Engineer: The target is an SDR family oxidoreductase from Bacteroidota, possibly a single domain of it: MVADISSLSGIEVLENVIAESGNKLDVLFLNAGIAVFDAIGQVTEEDFDAQFNTNVKGSFFTLQKLLPHLNNGATVLFTSSTVATASNLGSAVYAATKGALNKIAQVAANELVDRQIRLNIVSPGPVKTEGFDRAVASEEAKDYLASAVAMQRLGVPNEIAETVLFLASSKASFIAGTELLVDGGYTNYARK

The starting minibinder is: MRRRSRDDSDEDDEYALELFKEILKLEKERGDKIKVLIAVPPFKNKKFYEEFISLLIENLKSN

Folding the sequences together gives this model.
């Protein structure tokens, strides 16, 4: 049976797994996101709703349902995207969902301080995954993406994982309520 | 140039799982002993979902 965490029933399945364990979480990393890229004139109502239902609604209610399952002093992280800041063509709806997510995260960060929970936002640039390698047919397409990154390469999942563990650690104890770009200079460098 | 997004549900599932595995690997190597959940988009692939739940349960049990 596959849980659909874009709905309350799917989120409840995940909550029940945690509750039945008898344990609470030290880190909650909200990494929900689907992206459908189209020009504004091509965006369908279905794709609009799917992105908002998963990226915004799903993340909000996952946080809400899991709040009782967080230890005091836990870390919460939201995965946003460089598109919350960079105005990439075709990203209008996806970018809007990440902007909404950023604001939700900022308000939640303020609310959770009484539980000593630090909440931050991670905004990755393009990352090379096994799925990316299979999906991108040509080396030319891969080189084009890398050329848009100031460091001239994609990130790797380990680099995101290292960031997550750093932000969850005591070494980040005074880092709260911020958005951290993990993007090799994709967003803020004038190289495009 | 206009690019159409494709249905990448398996790719998103694979990335989420790959990222979770990396976090758990580093946690073990450092001895951090933290209970971690990565909340991900709906899994459409049953195999990836089952592996994700198994990793979550193992992390919760092992501290």
């Amino acid at each position: 049976m596959v849980a659909d965490i874009s709905s309350l029933s799917g989120i409840e399945v995940l909550e029940n797994v945690i509750a039945e364990s008898g344990n609470k979480l030290d880190v909650l990393f909200l990494n929900a996101g689907i992206a459908v890229f189209d020009a504004i004139g091509q965006v369908t109502e279905e794709d609009f709703d799917a992105q908002f239902n998963t990226n915004v609604k799903g993340s909000f209610f996952t946080l809400q349902k899991l709040l009782p399952h967080l230890n005091n002093g836990a870390t919460v992280l939201f995965t946003s995207s460089t598109v919350a800041t960079a105005s990439n063509l075709g990203s209008a709806v996806y970018a809007a969902t990440k902007g909404a997510l950023n604001k939700i995260a900022q308000v939640a960060a303020n609310e959770l301080v009484d539980r000593q929970i630090r909440l931050n936002i991670v905004s990755p640039g393009p990352v090379k995954t096994e799925g990316f390698d299979r999906a991108v047919a040509s080396e030319e397409a891969k080189d084009y993406l890398a050329s848009a990154v100031a460091m001239q390469r994609l990130g790797v999942p380990n680099e995101i994982a290292e960031t997550v563990l750093f932000l969850a650690s005591s070494k980040a104890s005074f880092i709260a309520g911020t958005e951290l770009l993990v993007d090799g200079g994709y967003t803020n460098y004038a190289r495009k | 140039m206009r690019r159409r997004s494709r249905d990448d549900s398996d790719e998103d599932d694979e990335y989420a799982l790959e990222l979770f595995k990396e976090i758990l690997k580093l946690e073990k190597e450092r001895g951090d002993k933290i209970k971690v959940l990565i909340a991900v988009p709906p899994f459409k692939n049953k195999k990836f979902y089952e592996e994700f739940i198994s990793l979550l349960i193992e992390n919760l049990k092992s501290n």

Analyst: All structures and effects on binding here are computed, reflecting a model's judgment of the interface rather than any measurement.

Engineer: What does V36F do on the binder's strand?

Analyst: It is predicted to leave binding about the same. Val36 rests against target Val27, and phenylalanine also reaches target Phe29 and Val164. The ring fits without evident benefit, so the starting design remains the template.

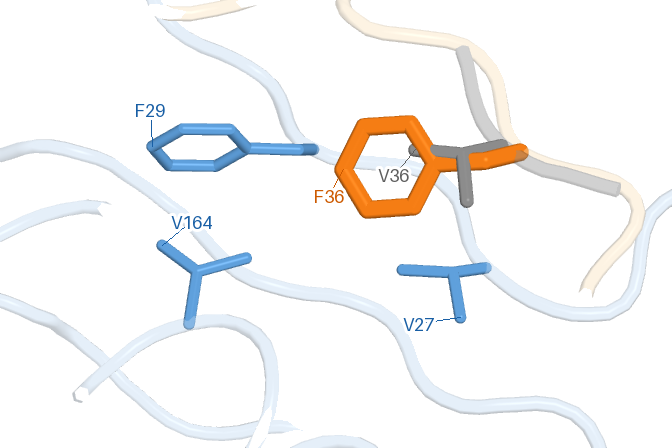
V36F beside target Val27, Phe29 and Val164, with the old side chain gray, the new one orange and target residues blue. Here and below, any dashes link polar atoms that lie close in one sampled model; the text goes by what most predictions agree on, which may be fewer bonds.

Engineer: What about S5Q+D12E+E18S+I23R?

Analyst: A large predicted loss, and the model cannot place this mutant reliably. In the template, binder Ile23 sits in a hydrophobic patch of target Phe29, Ala161, Val164 and Leu165. Burying arginine's charge there is a plausible cause, though the other mutations may contribute.

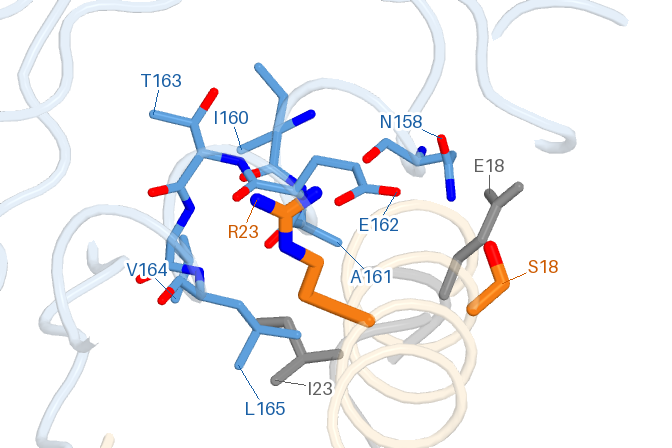
I23R and E18S, overlaid on the template's pose, near target Asn158 and Ile160 through Leu165.

Engineer: And I57V, in the binder's second helix?

Analyst: No real change is predicted. Ile57 leans on target Val17, which the shorter valine only grazes, suggesting that this contact matters little. The template keeps isoleucine.

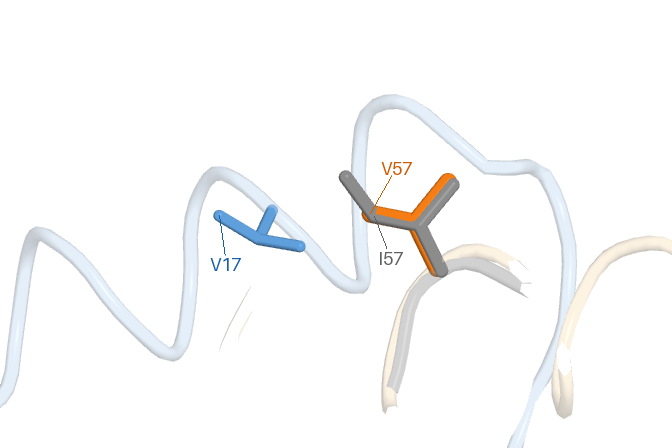
I57V next to target Val17.

Engineer: How does Y15W+V36Y+A39I+P42M fare?

Analyst: It is predicted to weaken binding. Binder Trp15 and Met42 touch more of the target, but Tyr36 moves from target Val27 toward Asn23, Lys24 and Leu25. Binder position 39 also loses its backbone hydrogen bonds to target Phe29, Asn31 and Ala32. Disturbed pairing between the binder and target strands may outweigh the added contact.

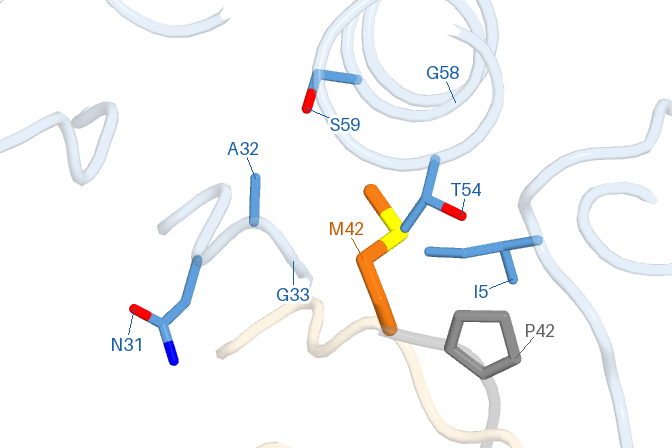
P42M among target residues including Ile5, Ala32, Thr54 and Gly58.

Engineer: What happens with E11Y, in the first helix?

Analyst: The predicted effect is neutral. Glu11 touches target Gly131 and hydrogen-bonds to the backbone of Phe132. Tyrosine lies against both but gives up the bond, apparently an even trade, and is not carried forward.

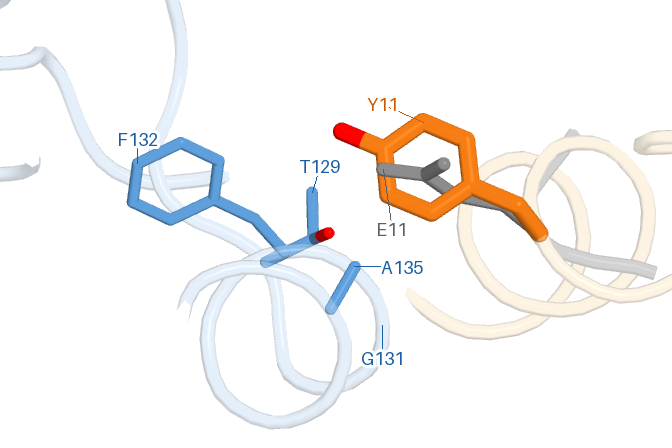
E11Y near target Thr129, Gly131, Phe132 and Ala135.

Engineer: Next is R4Y+I23K+I57L.

Analyst: That is predicted to impair binding severely, leaving no dependable pose. Binder Arg4 only brushes the target, and position 57 has already tolerated a small change. Suspicion falls on binder Lys23, another charge facing the hydrophobic patch, although it is not tested alone.

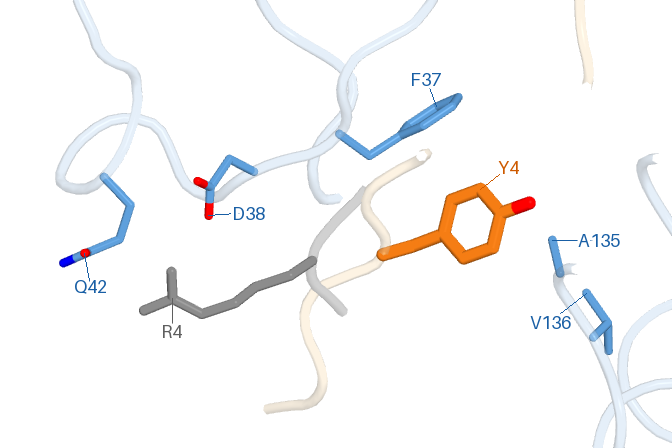
R4Y near target Phe37, Asp38, Gln42, Ala135 and Val136.

Engineer: What does L60Y do near the end of the second helix?

Analyst: The prediction is a loss. Leu60 nestles against target Ile18 and Ser21, with a backbone hydrogen bond to target Asn23. Tyrosine adds contact with target Leu25 but loses that bond, and the ring may be too bulky here.

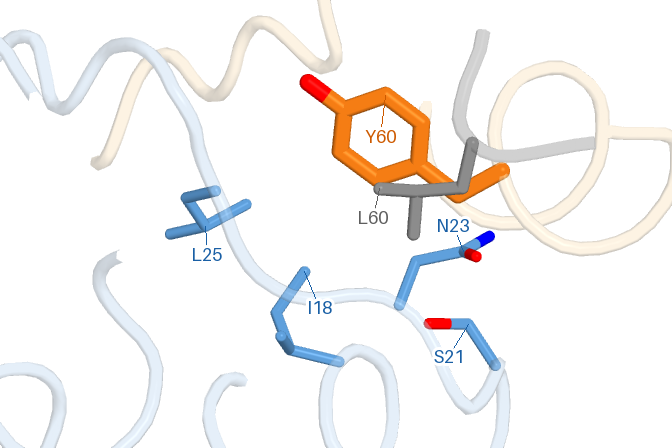
L60Y with target Ile18, Ser21, Asn23 and Leu25.

Engineer: And I38M, on the strand?

Analyst: It is predicted to improve binding, and this mutant becomes the template. Both side chains contact target Phe29 and Asn31, so the contacts don't explain the gain. Flexible, unbranched methionine may simply settle better against that surface.

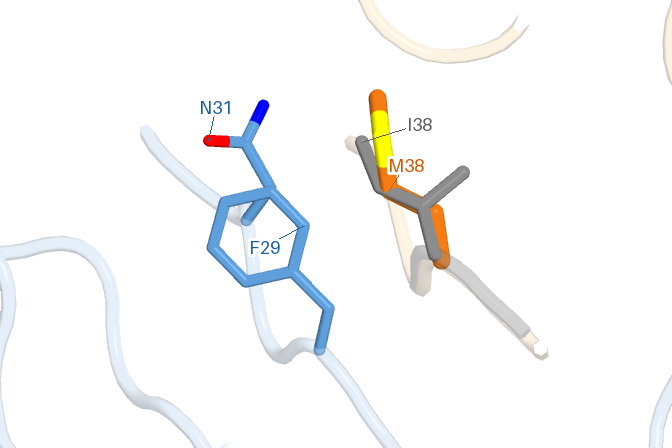
I38M against target Phe29 and Asn31.

Engineer: How about L60W?

Analyst: Binding is predicted to weaken. Like tyrosine, tryptophan keeps target Ile18 and Ser21, reaches Leu25 and loses the backbone bond to Asn23. This supports the inference that the site suits leucine better than an aromatic ring.

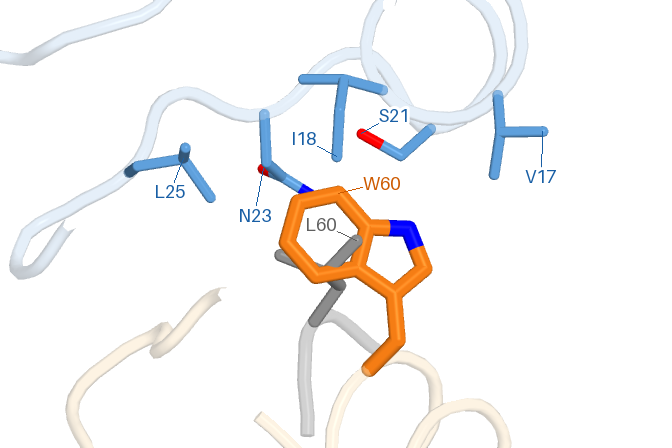
L60W beside target Val17, Ile18, Ser21, Asn23 and Leu25.

Engineer: What comes of E22L+K35Y+L37I+F43E?

Analyst: A large predicted loss. Binder Leu22 cannot make glutamate's hydrogen bond to target Asn158, and Glu43 brings negative charge close to target Asp4. Strand pairing frays too: binder position 35 loses its backbone bonds to target Asp26, position 37 to Val27, and position 39 to Asn31. Any of these could contribute.

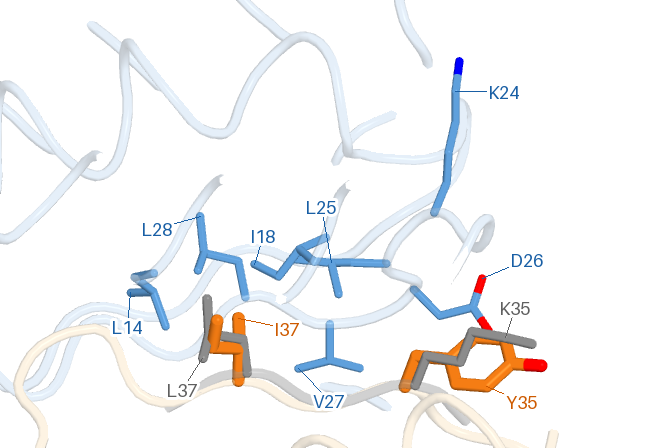
L37I and K35Y with target Leu14, Ile18 and Lys24 through Leu28.

Engineer: And R2F+M38Y+A39Q?

Analyst: This mutant is predicted to impair binding sharply, despite new hydrogen bonds. Binder Tyr38 bonds to target Asn31, while Phe2 loosens the contact with target Phe37. Binder Gln39 reaches among target Ile5, Leu30 and Thr62, bonding to Thr62 and nearby backbone, but the backbone pairing with Ala32 goes. Burying a long polar side chain there may be costly, though its effect is not isolated.

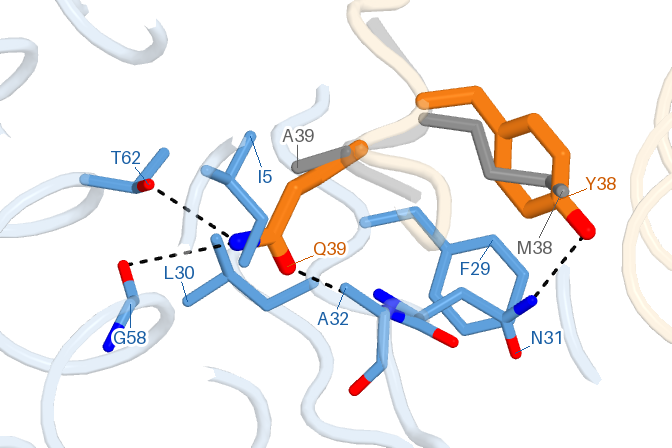
A39Q and M38Y with target Ile5, Phe29 through Ala32, Gly58 and Thr62.

Engineer: What about E14R+K33R+L60Y?

Analyst: It is predicted to weaken binding. Reversing the charge at binder position 14 removes a salt bridge to target Arg134, while position 33 stays marginal. Binder Tyr60 hydrogen-bonds to the backbone of target Asn23 here, but L60Y alone is already a predicted loss, so the broken bridge need not be responsible.

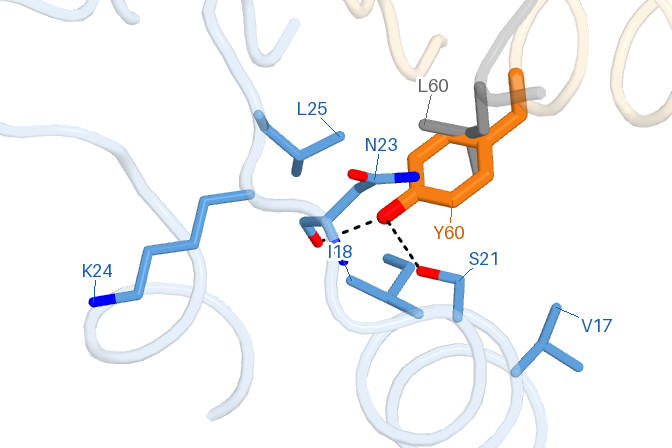
L60Y near target Val17, Ile18, Ser21 and Asn23 through Leu25.

Engineer: How does R2Y+R3S+A39V turn out?

Analyst: A predicted gain, making it the new template. Binder Val39 preserves alanine's backbone bonds and its contact with target Leu30, and also reaches target Ile5, Leu14 and Thr62. Binder Tyr2 and Ser3 only skim the surface. A compact hydrophobic group filling the pocket is a likely explanation, but the mutations share the credit.

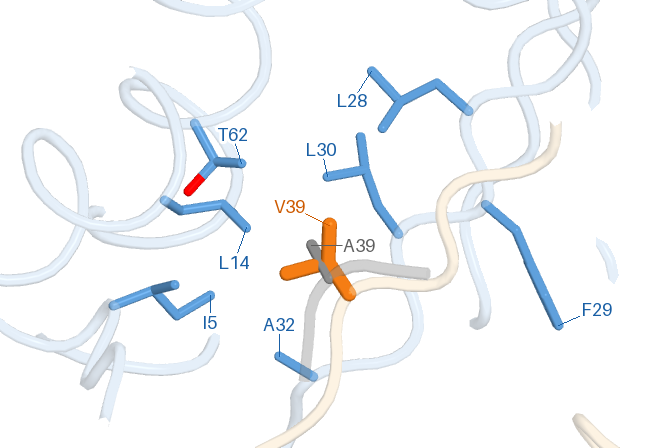
A39V among target residues including Ile5, Leu14, Leu30 and Thr62.

Engineer: Next is Y2L+E22K+L26Y.

Analyst: The predicted loss is large, and the binder shifts position. Its Leu26 normally lies against target Ala161, Glu162 and Leu165, whereas tyrosine slides toward Leu165 and Ser169. Binder Lys22 still bonds to target Asn158, Leu2 makes no lasting contact, and Glu14 loses its bridge to target Arg134. The larger ring may be displacing the first helix.

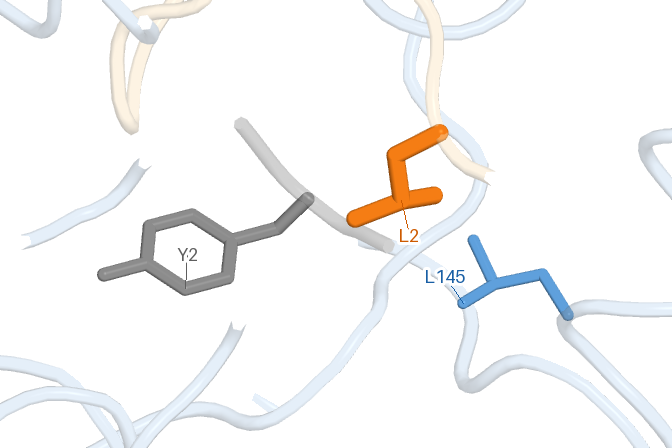
Y2L near target Leu145, with the old binder superimposed on the new pose.

Engineer: What does R6K+E18L+E27Q do?

Analyst: It is predicted to weaken binding greatly. Binder Arg6 forms salt bridges with target Glu46 and Asp47, which lysine fails to keep. Binder Leu18 retains contact with target Thr129 and Pro157 and removes a like charge beside target Glu130, but sacrifices a hydrogen bond to that residue's backbone. Position 27 changes little, so the lost polar contacts seem the likelier cause.

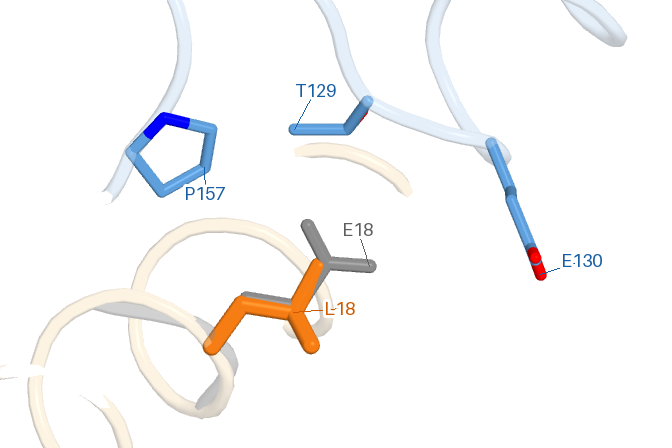
E18L with target Thr129, Glu130 and Pro157.

Engineer: And E22D+I34L+P41A+L56Q?

Analyst: These are predicted to strengthen binding, and all enter the template. The shorter binder Asp22 bonds to the backbone of target Asn158, and Leu34 adds target Val27 to its contact with Asp26. Binder Gln56 hydrogen-bonds to the backbone of target Met1, where leucine had no lasting partner, while Ala41 touches the target more lightly than proline. No one mutation can be singled out.

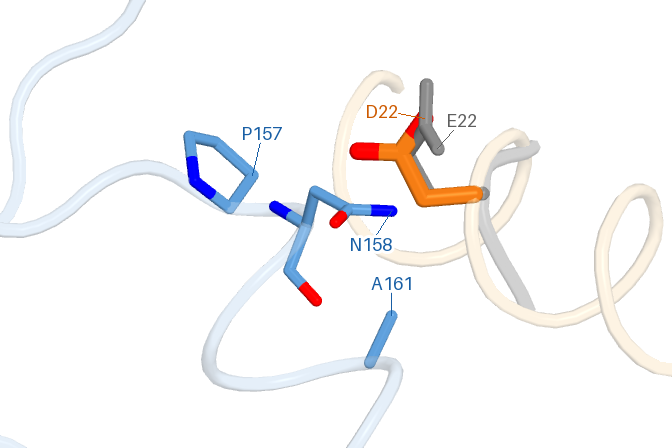
E22D near target Pro157, Asn158 and Ala161.

Engineer: What about E58D?

Analyst: Predicted binding is essentially unchanged. Neither acid makes a persistent contact from this spot on the second helix, so the template keeps glutamate.

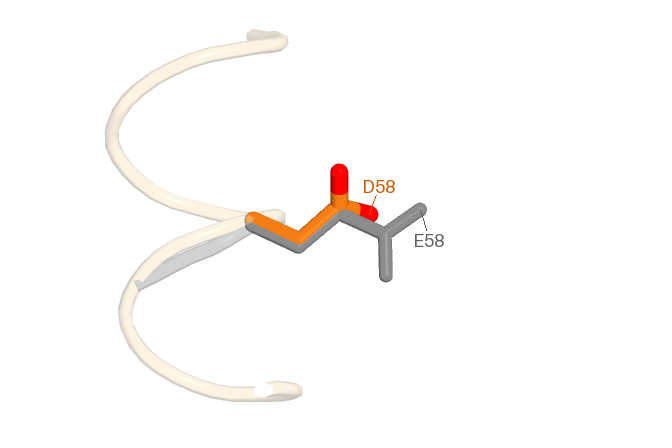
E58D, with no target residue close enough to be drawn.

Engineer: Which design comes out best overall?

Analyst: The current template, carrying R2Y+R3S+E22D+I34L+I38M+A39V+P41A+L56Q. It is predicted to bind far better than the start, with a confidently modelled interface.

Its sequence is: MYSRSRDDSDEDDEYALELFKDILKLEKERGDKLKVLMVVAPFKNKKFYEEFISLQIENLKSN

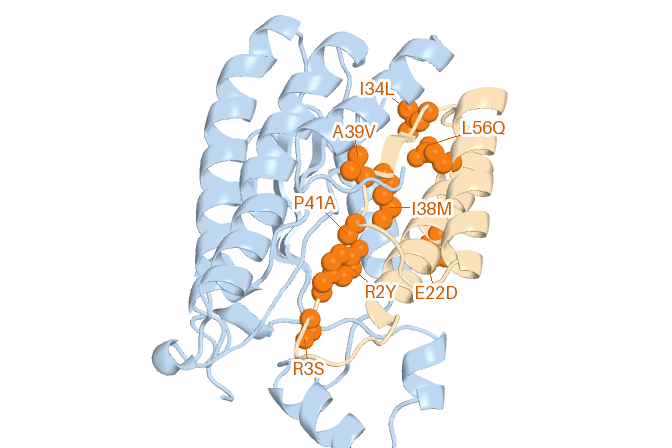
The final complex, with the target pale blue, the binder pale orange and side chains that differ from the start as orange spheres.

Engineer: What does this target want from a binder?

Analyst: The predictions favor intact backbone pairing between binder positions 35 to 39 and the target's Asp26 to Ala32 stretch. Methionine suits position 38, and compact valine appears to suit the pocket at 39. Binder residues 38 and 40 also pair with the target's N-terminus, where Gln56 adds a hydrogen bond.

On the first helix, they favor aliphatic Leu19, Ile23 and Leu26 against the patch around target Phe29, Ala161 and Leu165. Around that core, the best design keeps binder Arg6 opposite target Asp47, Arg30 opposite Glu162, and hydrogen-bonding side chains at 14, 18 and 22.

They disfavor aromatic rings at binder position 60. Combined mutations also argue, less directly, against positive charge at 23, a bulky ring at 26 and side chains larger than valine at 39. Extra contacts alone do not bring a predicted gain, particularly when the strand pairing suffers.